# Tuning a nanobody against a bacterial TIM barrel domain protein

The surface this nanobody covered was made mostly of loops, with hydrophobic side chains lying among polar and charged ones. It belonged to a xylose isomerase-like TIM barrel domain-containing protein from Eubacteriales. All structures and binding changes below were a model's predictions for each variant, not measurements.

Target sequence: MKVTEVEYIVQWAGEHRSYEQKYKEQICFHMCGLFGMDSINCGLMENYSVEHTAQRLRELCYRAGKYTIGVEPMPYSGLPDVKKAWAVVQAAGCDNAKLLLDSWHCVRADQPLDLSVLEGLPAEKIVST

Starting nanobody sequence: QVQLAESGGGLVQPGGSLRLSCSASGGTFINYAFGWYRQAPGKQRELVASILAARFGGTNYADSVKGRFTISRDNVEKRVYLEMNNLKPEDTAVYYCNAADYYYEYWGQGTQVTVSS

Backbone model:
């Protein structure tokens, strides 16, 4: 099992979570405890509605307990942009869910970041890497 | 900035196979999702296949190519591949490599694939 696979939660929004997904989540939370980490990140390959994804995020956040879940947008994924990823985080309403943004993209981007999607985002709801 | 260069296009007979390569330079390769698009004359560019960053784990394909095309990535050599099997005349197009994150997207210049008897 690669370190990146242990540090990242996927396949959390399906109707039925596989045994493998459940096991990988438990490993991720265990590793957070071992290394004193406060947060763990997630991504989503499959495309679902904002409402469906938000419900599954609430369930994931409950399982995460004290850990913060960073929700990462990615093109070609079920959370393809910041707009959808933020809509899901906002709809979930979890204290321990945040939008993950890569600080390197914010600083080193060759094209201007469209910051209009970030207007009104509270800083405490954003996790950067 | 990310710069993309496709190679491996050419002329192939129906039923044949071809492997496209997309080299990426600049930026942090492992953080990008990649897509292969194609555009036939007089048609709109269409997504053929995509591959997410390794931490997501996953690929997607257009229905027209499922089971025949395979997208993959080599994070060490910073290359993305499209293996095309059982090629049909309908696959004739210019194929483009795309690299993207939630801020930016980059395109290659394209490589021609022609499937003809």
């Amino acid at each position: 099992m690669k370190v990146t696979e242990v540090e990242y939660i996927v396949q959390w929004a399906g109707e039925h979570r596989s045994y493998e997904q459940k096991y990988k989540e438990q490993i991720c939370f265990h590793m957070c405890g071992l290394f004193g980490m406060d947060s763990i990140n997630c991504g989503l390959m499959e495309n679902y509605s904002v409402e469906h994804t938000a419900q599954r995020l609430r369930e994931l956040c409950y399982r995460a307990g004290k850990y913060t879940i960073g929700v990462e947008p990615m093109p070609y994924s079920g959370l393809p942009d910041v707009k959808k990823a933020w809509a899901v985080v906002q709809a979930a309403g979890c204290d321990n869910a945040k939008l993950l943004l890569d600080s390197w993209h914010c600083v080193r981007a060759d094209q201007p970041l469209d910051l209009s999607v970030l207007e009104g985002l509270p800083a405490e709801k954003i996790v950067s890497t | 900035q990310v710069q993309l260069a496709e190679s491996g296009g050419g002329l192939v007979q129906p039923g044949g196979s071809l492997r496209l390569s997309c080299s990426a330079s600049g930026g942090t390769f492992i953080n990008y999702a990649f897509g292969w698009y194609r555009q036939a004359p007089g048609k709109q560019r269409e997504l053929v296949a995509s591959i997410l960053a390794a931490r997501f784990g996953g690929t997607n394909y257009a229905d027209s190519v499922k089971g025949r095309f395979t997208i993959s990535r080599d994070n060490v050599e910073k290359r993305v591949y499209l293996e095309m099997n059982n090629l049909k005349p309908e696959d004739t197009a210019v194929y483009y490599c795309n690299a993207a994150d939630y801020y930016y997207e980059y395109w290659g210049q394209g490589t021609q694939v022609t499937v003809s008897s």

Residues are numbered sequentially along each chain, not by an antibody scheme. At the start, the binder's A33, Y37, L47, S50, L52 and N98 gathered around target Y76. In CDR2, binder R55 and F56 met target Y8 and E72, while CDR3 reached from target P73 to L113. Each round was compared with the working design, the best one found up to that point.

## Round 1: D101T

With D101T included, the binder was predicted to outbind the starting design. In CDR3, the aspartate had packed against target H105 and hydrogen-bonded to it, whereas the threonine only grazed target P75. The contacts do not explain the gain, though removing a charge that is costly to bury may have helped. D101T was carried forward.

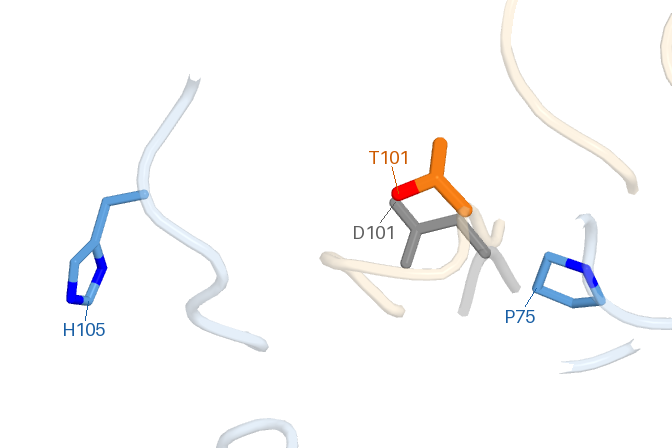
D101T beside target P75 and H105, with the old side chain in gray, the new one in orange and target residues in blue. Dashes in these pictures mark polar contacts in a single prediction; the description keeps to bonds found in a majority of the models.

## Round 2: R55Y + F56W

Predicted binding by the R55Y + F56W variant trailed that of the working design. Binder Y55 still lay against target Y8, but made a hydrogen bond to target E72 in place of the arginine's salt bridge. The larger W56 reached target V10 and P73 and lost S77, and binder Y104 gave up a hydrogen bond to the backbone of target H105. The tryptophan may have shifted the fit, but neither mutation could be blamed alone. Both were dropped.

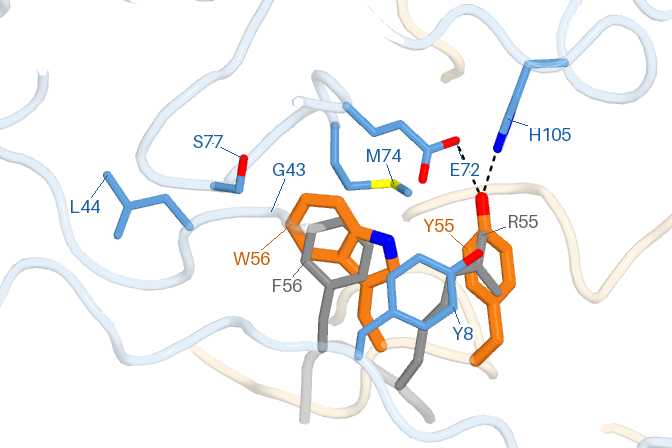
R55Y + F56W with target Y8, G43, L44, E72, M74, S77 and H105.

## Round 3: A33Y

Modelling A33Y suggested far poorer binding to the target. The CDR1 alanine had nestled against target M74 and Y76, and with tyrosine there, the binder could not be placed reliably. A space suited to a methyl group probably had no room for an aromatic ring, and A33 stayed.

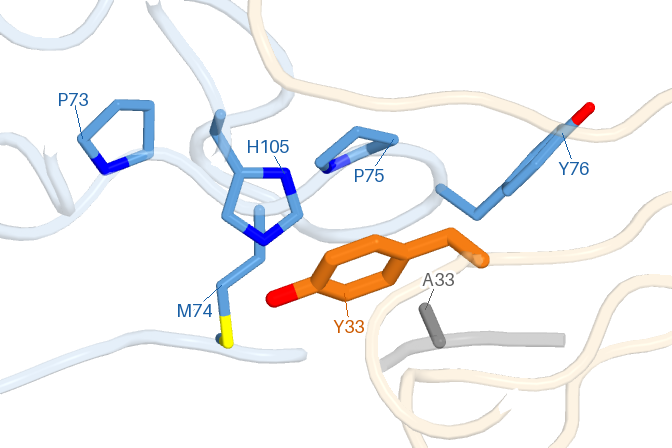
A33Y with target P73, M74, P75, Y76 and H105.

## Round 4: A53P

Benchmarked against the working design, the A53P variant ranked higher for predicted binding. The CDR2 alanine had only brushed target M74, while the proline packed against it. Proline's nonpolar ring suits a methionine neighbor, and its restricted backbone may also have steadied the loop. A53P joined D101T in the working design.

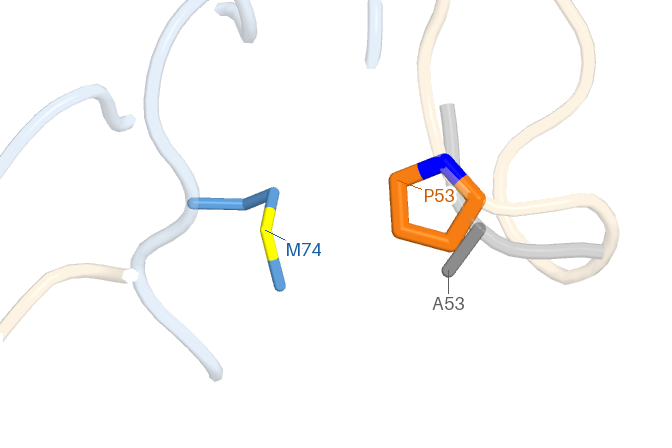
A53P beside target M74.

## Round 5: L52F + R55G

With L52F + R55G, the binder's predicted hold on the target loosened sharply. In CDR2, L52 had fitted against target M45, Y76 and S77, and R55 had engaged target Y8 and E72. The variant yielded no trustworthy binding arrangement. Phenylalanine may have crowded the leucine's space, glycine removed the side chain facing Y8 and E72, and either could have been responsible. Neither was kept.

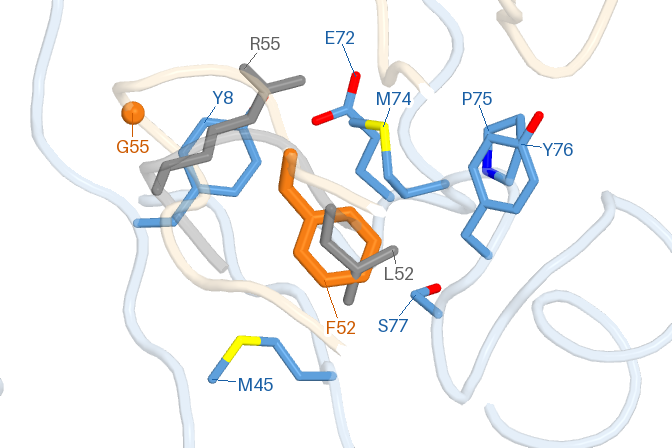
L52F + R55G with target Y8, M45, E72, M74, P75, Y76 and S77.

## Round 6: S50L

Had the binder taken on S50L, the expected result would have been a loss of binding. Leucine packed on target Y76 as the CDR2 serine had, but binder L47 lost touch with that ring and binder A33 with target M74. New contacts from binder Y32 and Y104 did not compensate. The extra bulk seemed to displace its neighbors, and serine remained.

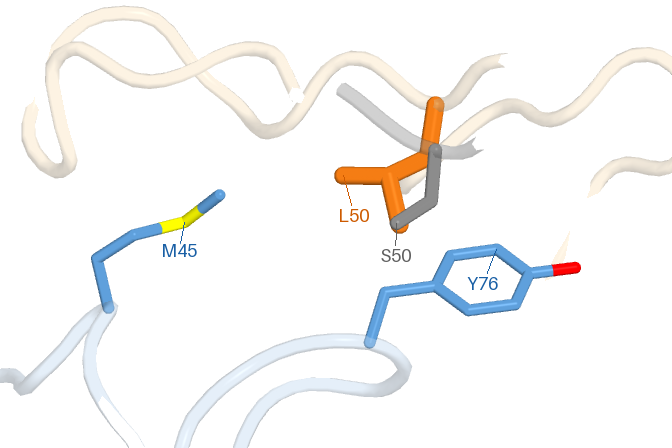
S50L with target M45 and Y76.

## Round 7: F34Y + Y102Q

Carrying F34Y + Y102Q, the binder was predicted to track the working design closely. Position 34 in CDR1 only skimmed target Y76 with either ring. In CDR3, Q102 kept the tyrosine's packing on target P73 and V82, but lost target L101 and the hydrogen bond to the backbone of target D102. Those contacts may have been dispensable, or offset by binder Q1 settling against target D110. The pair was not adopted.

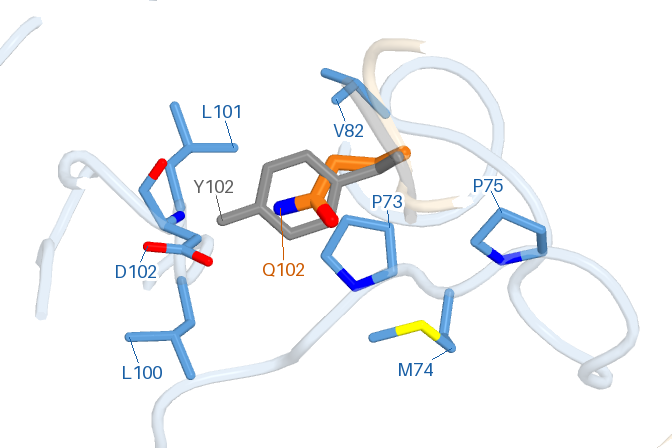
Y102Q with target P73, M74, P75, V82, L100, L101 and D102.

## Round 8: S50G

Computed binding by the S50G variant fell far below that of the working design. Lacking a side chain, binder position 50 hardly reached target Y76, and binder F56 lost target L44. Glycine may have left a gap or made the backbone too flexible. Since leucine had also fared worse, the site appeared to need a side chain, but a small one, and S50 was retained.

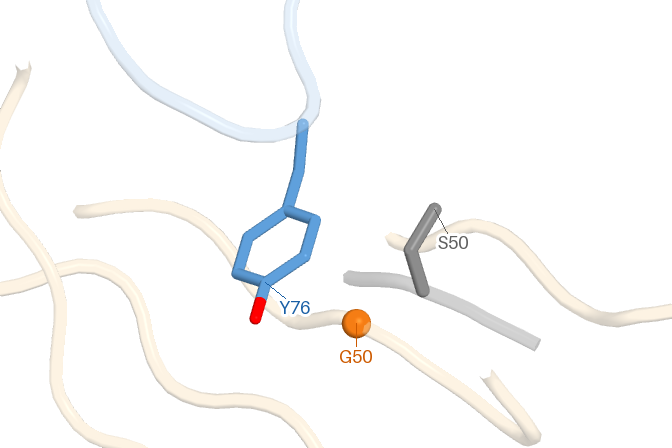
S50G beside target Y76.

## Round 9: R55Y + T59W

Modelling R55Y + T59W suggested better binding to the target. As in round 2, binder Y55 packed on target Y8 and hydrogen-bonded to target E72. W59, also in CDR2, made only glancing contact with target M45, like the threonine before it. Nearby, binder F56 gained target M45, while binder A33 lost target M74 and binder L52 lost target S77.

The benefit may have come from this repacking, though it could not be assigned to either mutation. The result did make F56W the likelier source of the loss in round 2. Both R55Y and T59W entered the working design.

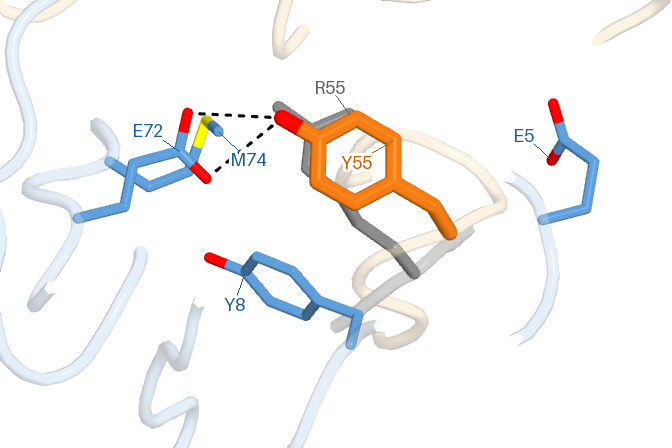
R55Y with target E5, Y8, E72 and M74.

## Round 10: E105N

Set against the working design, the E105N variant ranked about equally for predicted binding. The CDR3 glutamate had only fringed target Q111, and asparagine made no lasting contact. The negative charge apparently contributed little, and the working design stood.

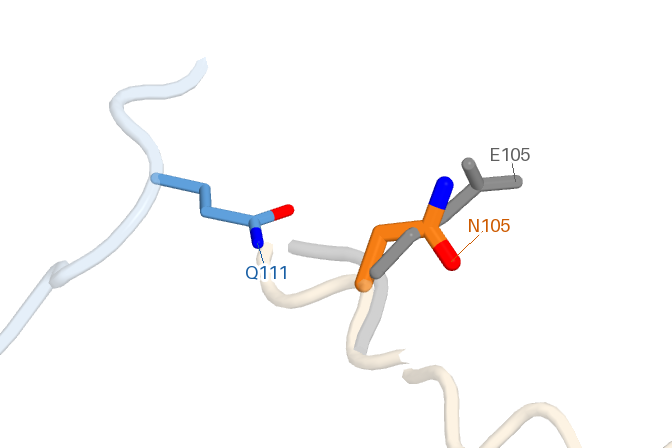
E105N near target Q111.

## Round 11: T28I

With T28I, the binder's modelled hold on the target was essentially unchanged. The CDR1 threonine had made no consistent contact, whereas isoleucine packed against target W104. An aliphatic side chain is a natural partner for tryptophan, but this contact may have been too peripheral to matter. T28I was left out.

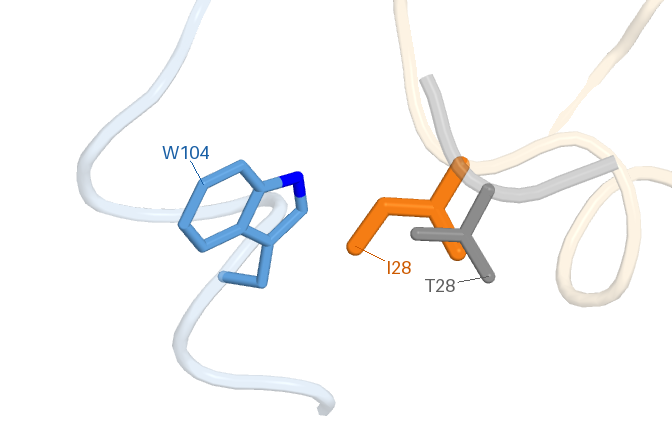
T28I beside target W104.

## Round 12: Y103N + Y104H

Adopting Y103N + Y104H would have brought no real change in predicted binding. In CDR3, Y103 had rested on target L113 and V117, while Y104 had packed on target H105 and Q111 and hydrogen-bonded to the H105 backbone. Both replacements lay against target W104 instead.

Contacts shifted elsewhere too: binder F56 gained target V10, and binder T101 lost the packing it had by then acquired on target H105. This end of CDR3 seemed able to settle in more than one way. The tyrosines stayed.

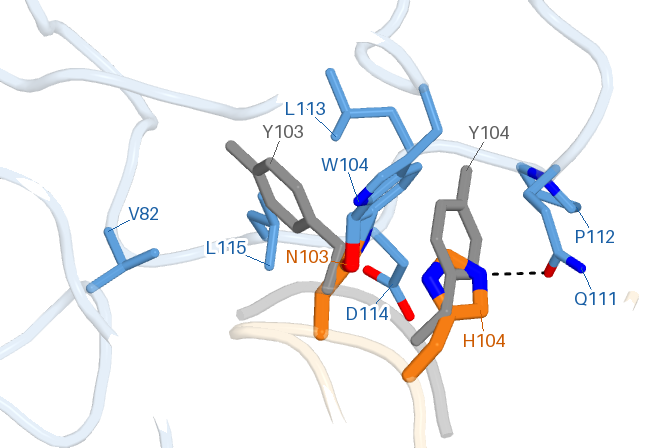
Y103N + Y104H with target V82, W104, Q111, P112, L113, D114 and L115.

## Round 13: Y55R + E105N

With Y55R + E105N in place, the binder was expected to stay level with the working design. Binder R55 restored the salt bridge to target E72 and kept target Y8, while binder N105 again stayed off the target. Binder A33 and L52 recovered the contacts lost in round 9, but binder Q1 and T101 lost packing.

Because E105N alone had been neutral, arginine and tyrosine looked interchangeable at position 55. That pointed indirectly to T59W as a contributor to the gain in round 9. The working design kept Y55 and E105.

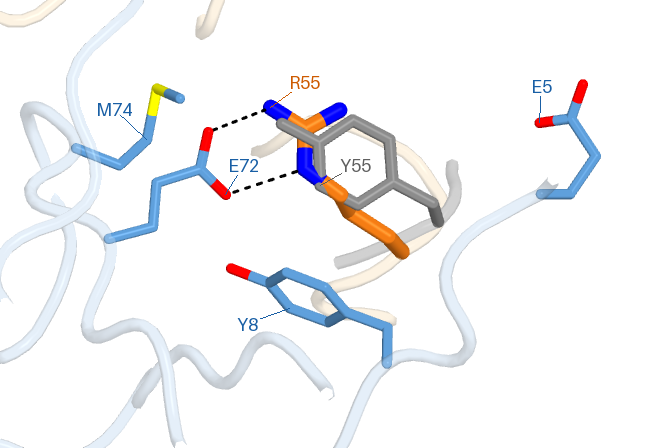
Y55R with target E5, Y8, E72 and M74.

## Round 14: Y104N

Predicted binding by the Y104N variant resembled that of the working design. The CDR3 tyrosine's packing and backbone hydrogen bond gave way to faint contact with target A109, D110 and Q111. As in round 12, the ring appeared to add little, so even a well-connected residue could be replaceable. Y104N was not carried forward.

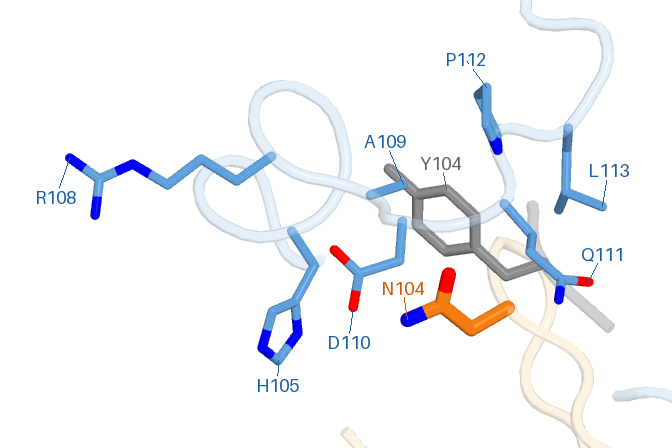
Y104N with target H105, R108, A109, D110, Q111, P112 and L113.

## Round 15: S50E + Y106S

Modelling S50E + Y106S suggested much poorer binding to the target. Binder S50 had sat against target Y76, and Y106 in CDR3 had made only slight contact with target D110. No dependable complex emerged for the variant. A longer, charged side chain beside Y76 was the likelier cause, given the earlier sensitivity of position 50, but Y106S was never tested alone. Both were discarded.

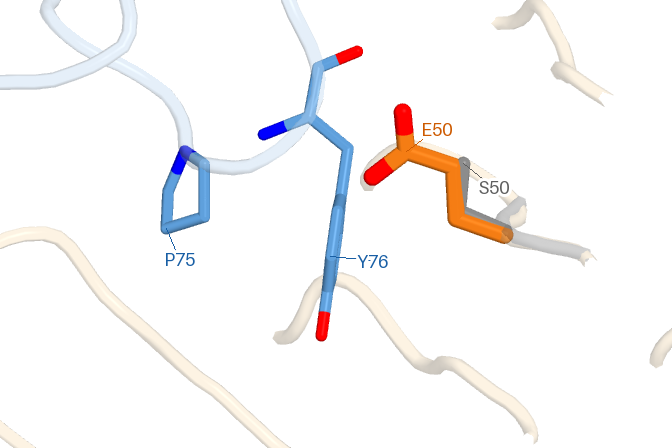
S50E near target P75 and Y76, with the variant laid onto the earlier design's pose.

## Round 16: E105L

Compared with the working design, the E105L variant ranked lower for predicted binding. Leucine lost the glutamate's light touch on target Q111, but so had the harmless asparagine, so the contacts do not account for the drop. This CDR3 position may prefer a polar residue for the sake of the loop's own shape. E105 was kept.

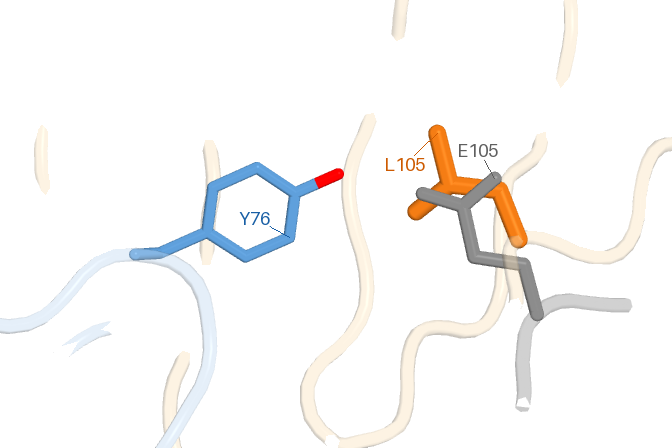
E105L shown with target Y76.

## What this target wants from a binder

The best design was the one reached in round 9, carrying A53P + R55Y + T59W + D101T. It was predicted to bind far better than the starting nanobody, and its interface was modelled with confidence.

Final nanobody sequence: QVQLAESGGGLVQPGGSLRLSCSASGGTFINYAFGWYRQAPGKQRELVASILPAYFGGWNYADSVKGRFTISRDNVEKRVYLEMNNLKPEDTAVYYCNAATYYYEYWGQGTQVTVSS

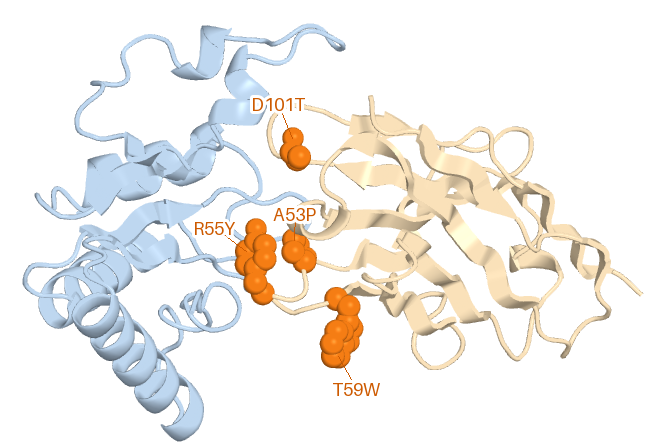
The whole final complex, with the target in pale blue, the binder in pale orange and the side chains that differ from the start as orange spheres.

Above all, the predictions favored a close fit around target Y76. Binder A33 and S50 did best as small residues, alongside L47 and L52. Binder Y37 and N98 hydrogen-bonded to Y76, and N60 to its backbone, although these were never varied.

In CDR2, the predictions favored proline at 53 against target M74, and phenylalanine at 56 across target Y8, G43 to M45, M74 and S77. Position 55 accepted tyrosine or arginine, each able to pack on target Y8 and donate a hydrogen bond to target E72. Tryptophan at 59 belonged to the best design, though its role remained uncertain. In CDR3, threonine was preferred to aspartate at 101, positions 102 to 104 tolerated smaller polar residues in the combinations tried, and 105 did better when polar.

The predictions argued against bulk at binder positions 33 and 50, glycine at 50 and leucine at 105. F56W, L52F, R55G, S50E and Y106S also warranted caution, though each fared poorly only as part of a pair.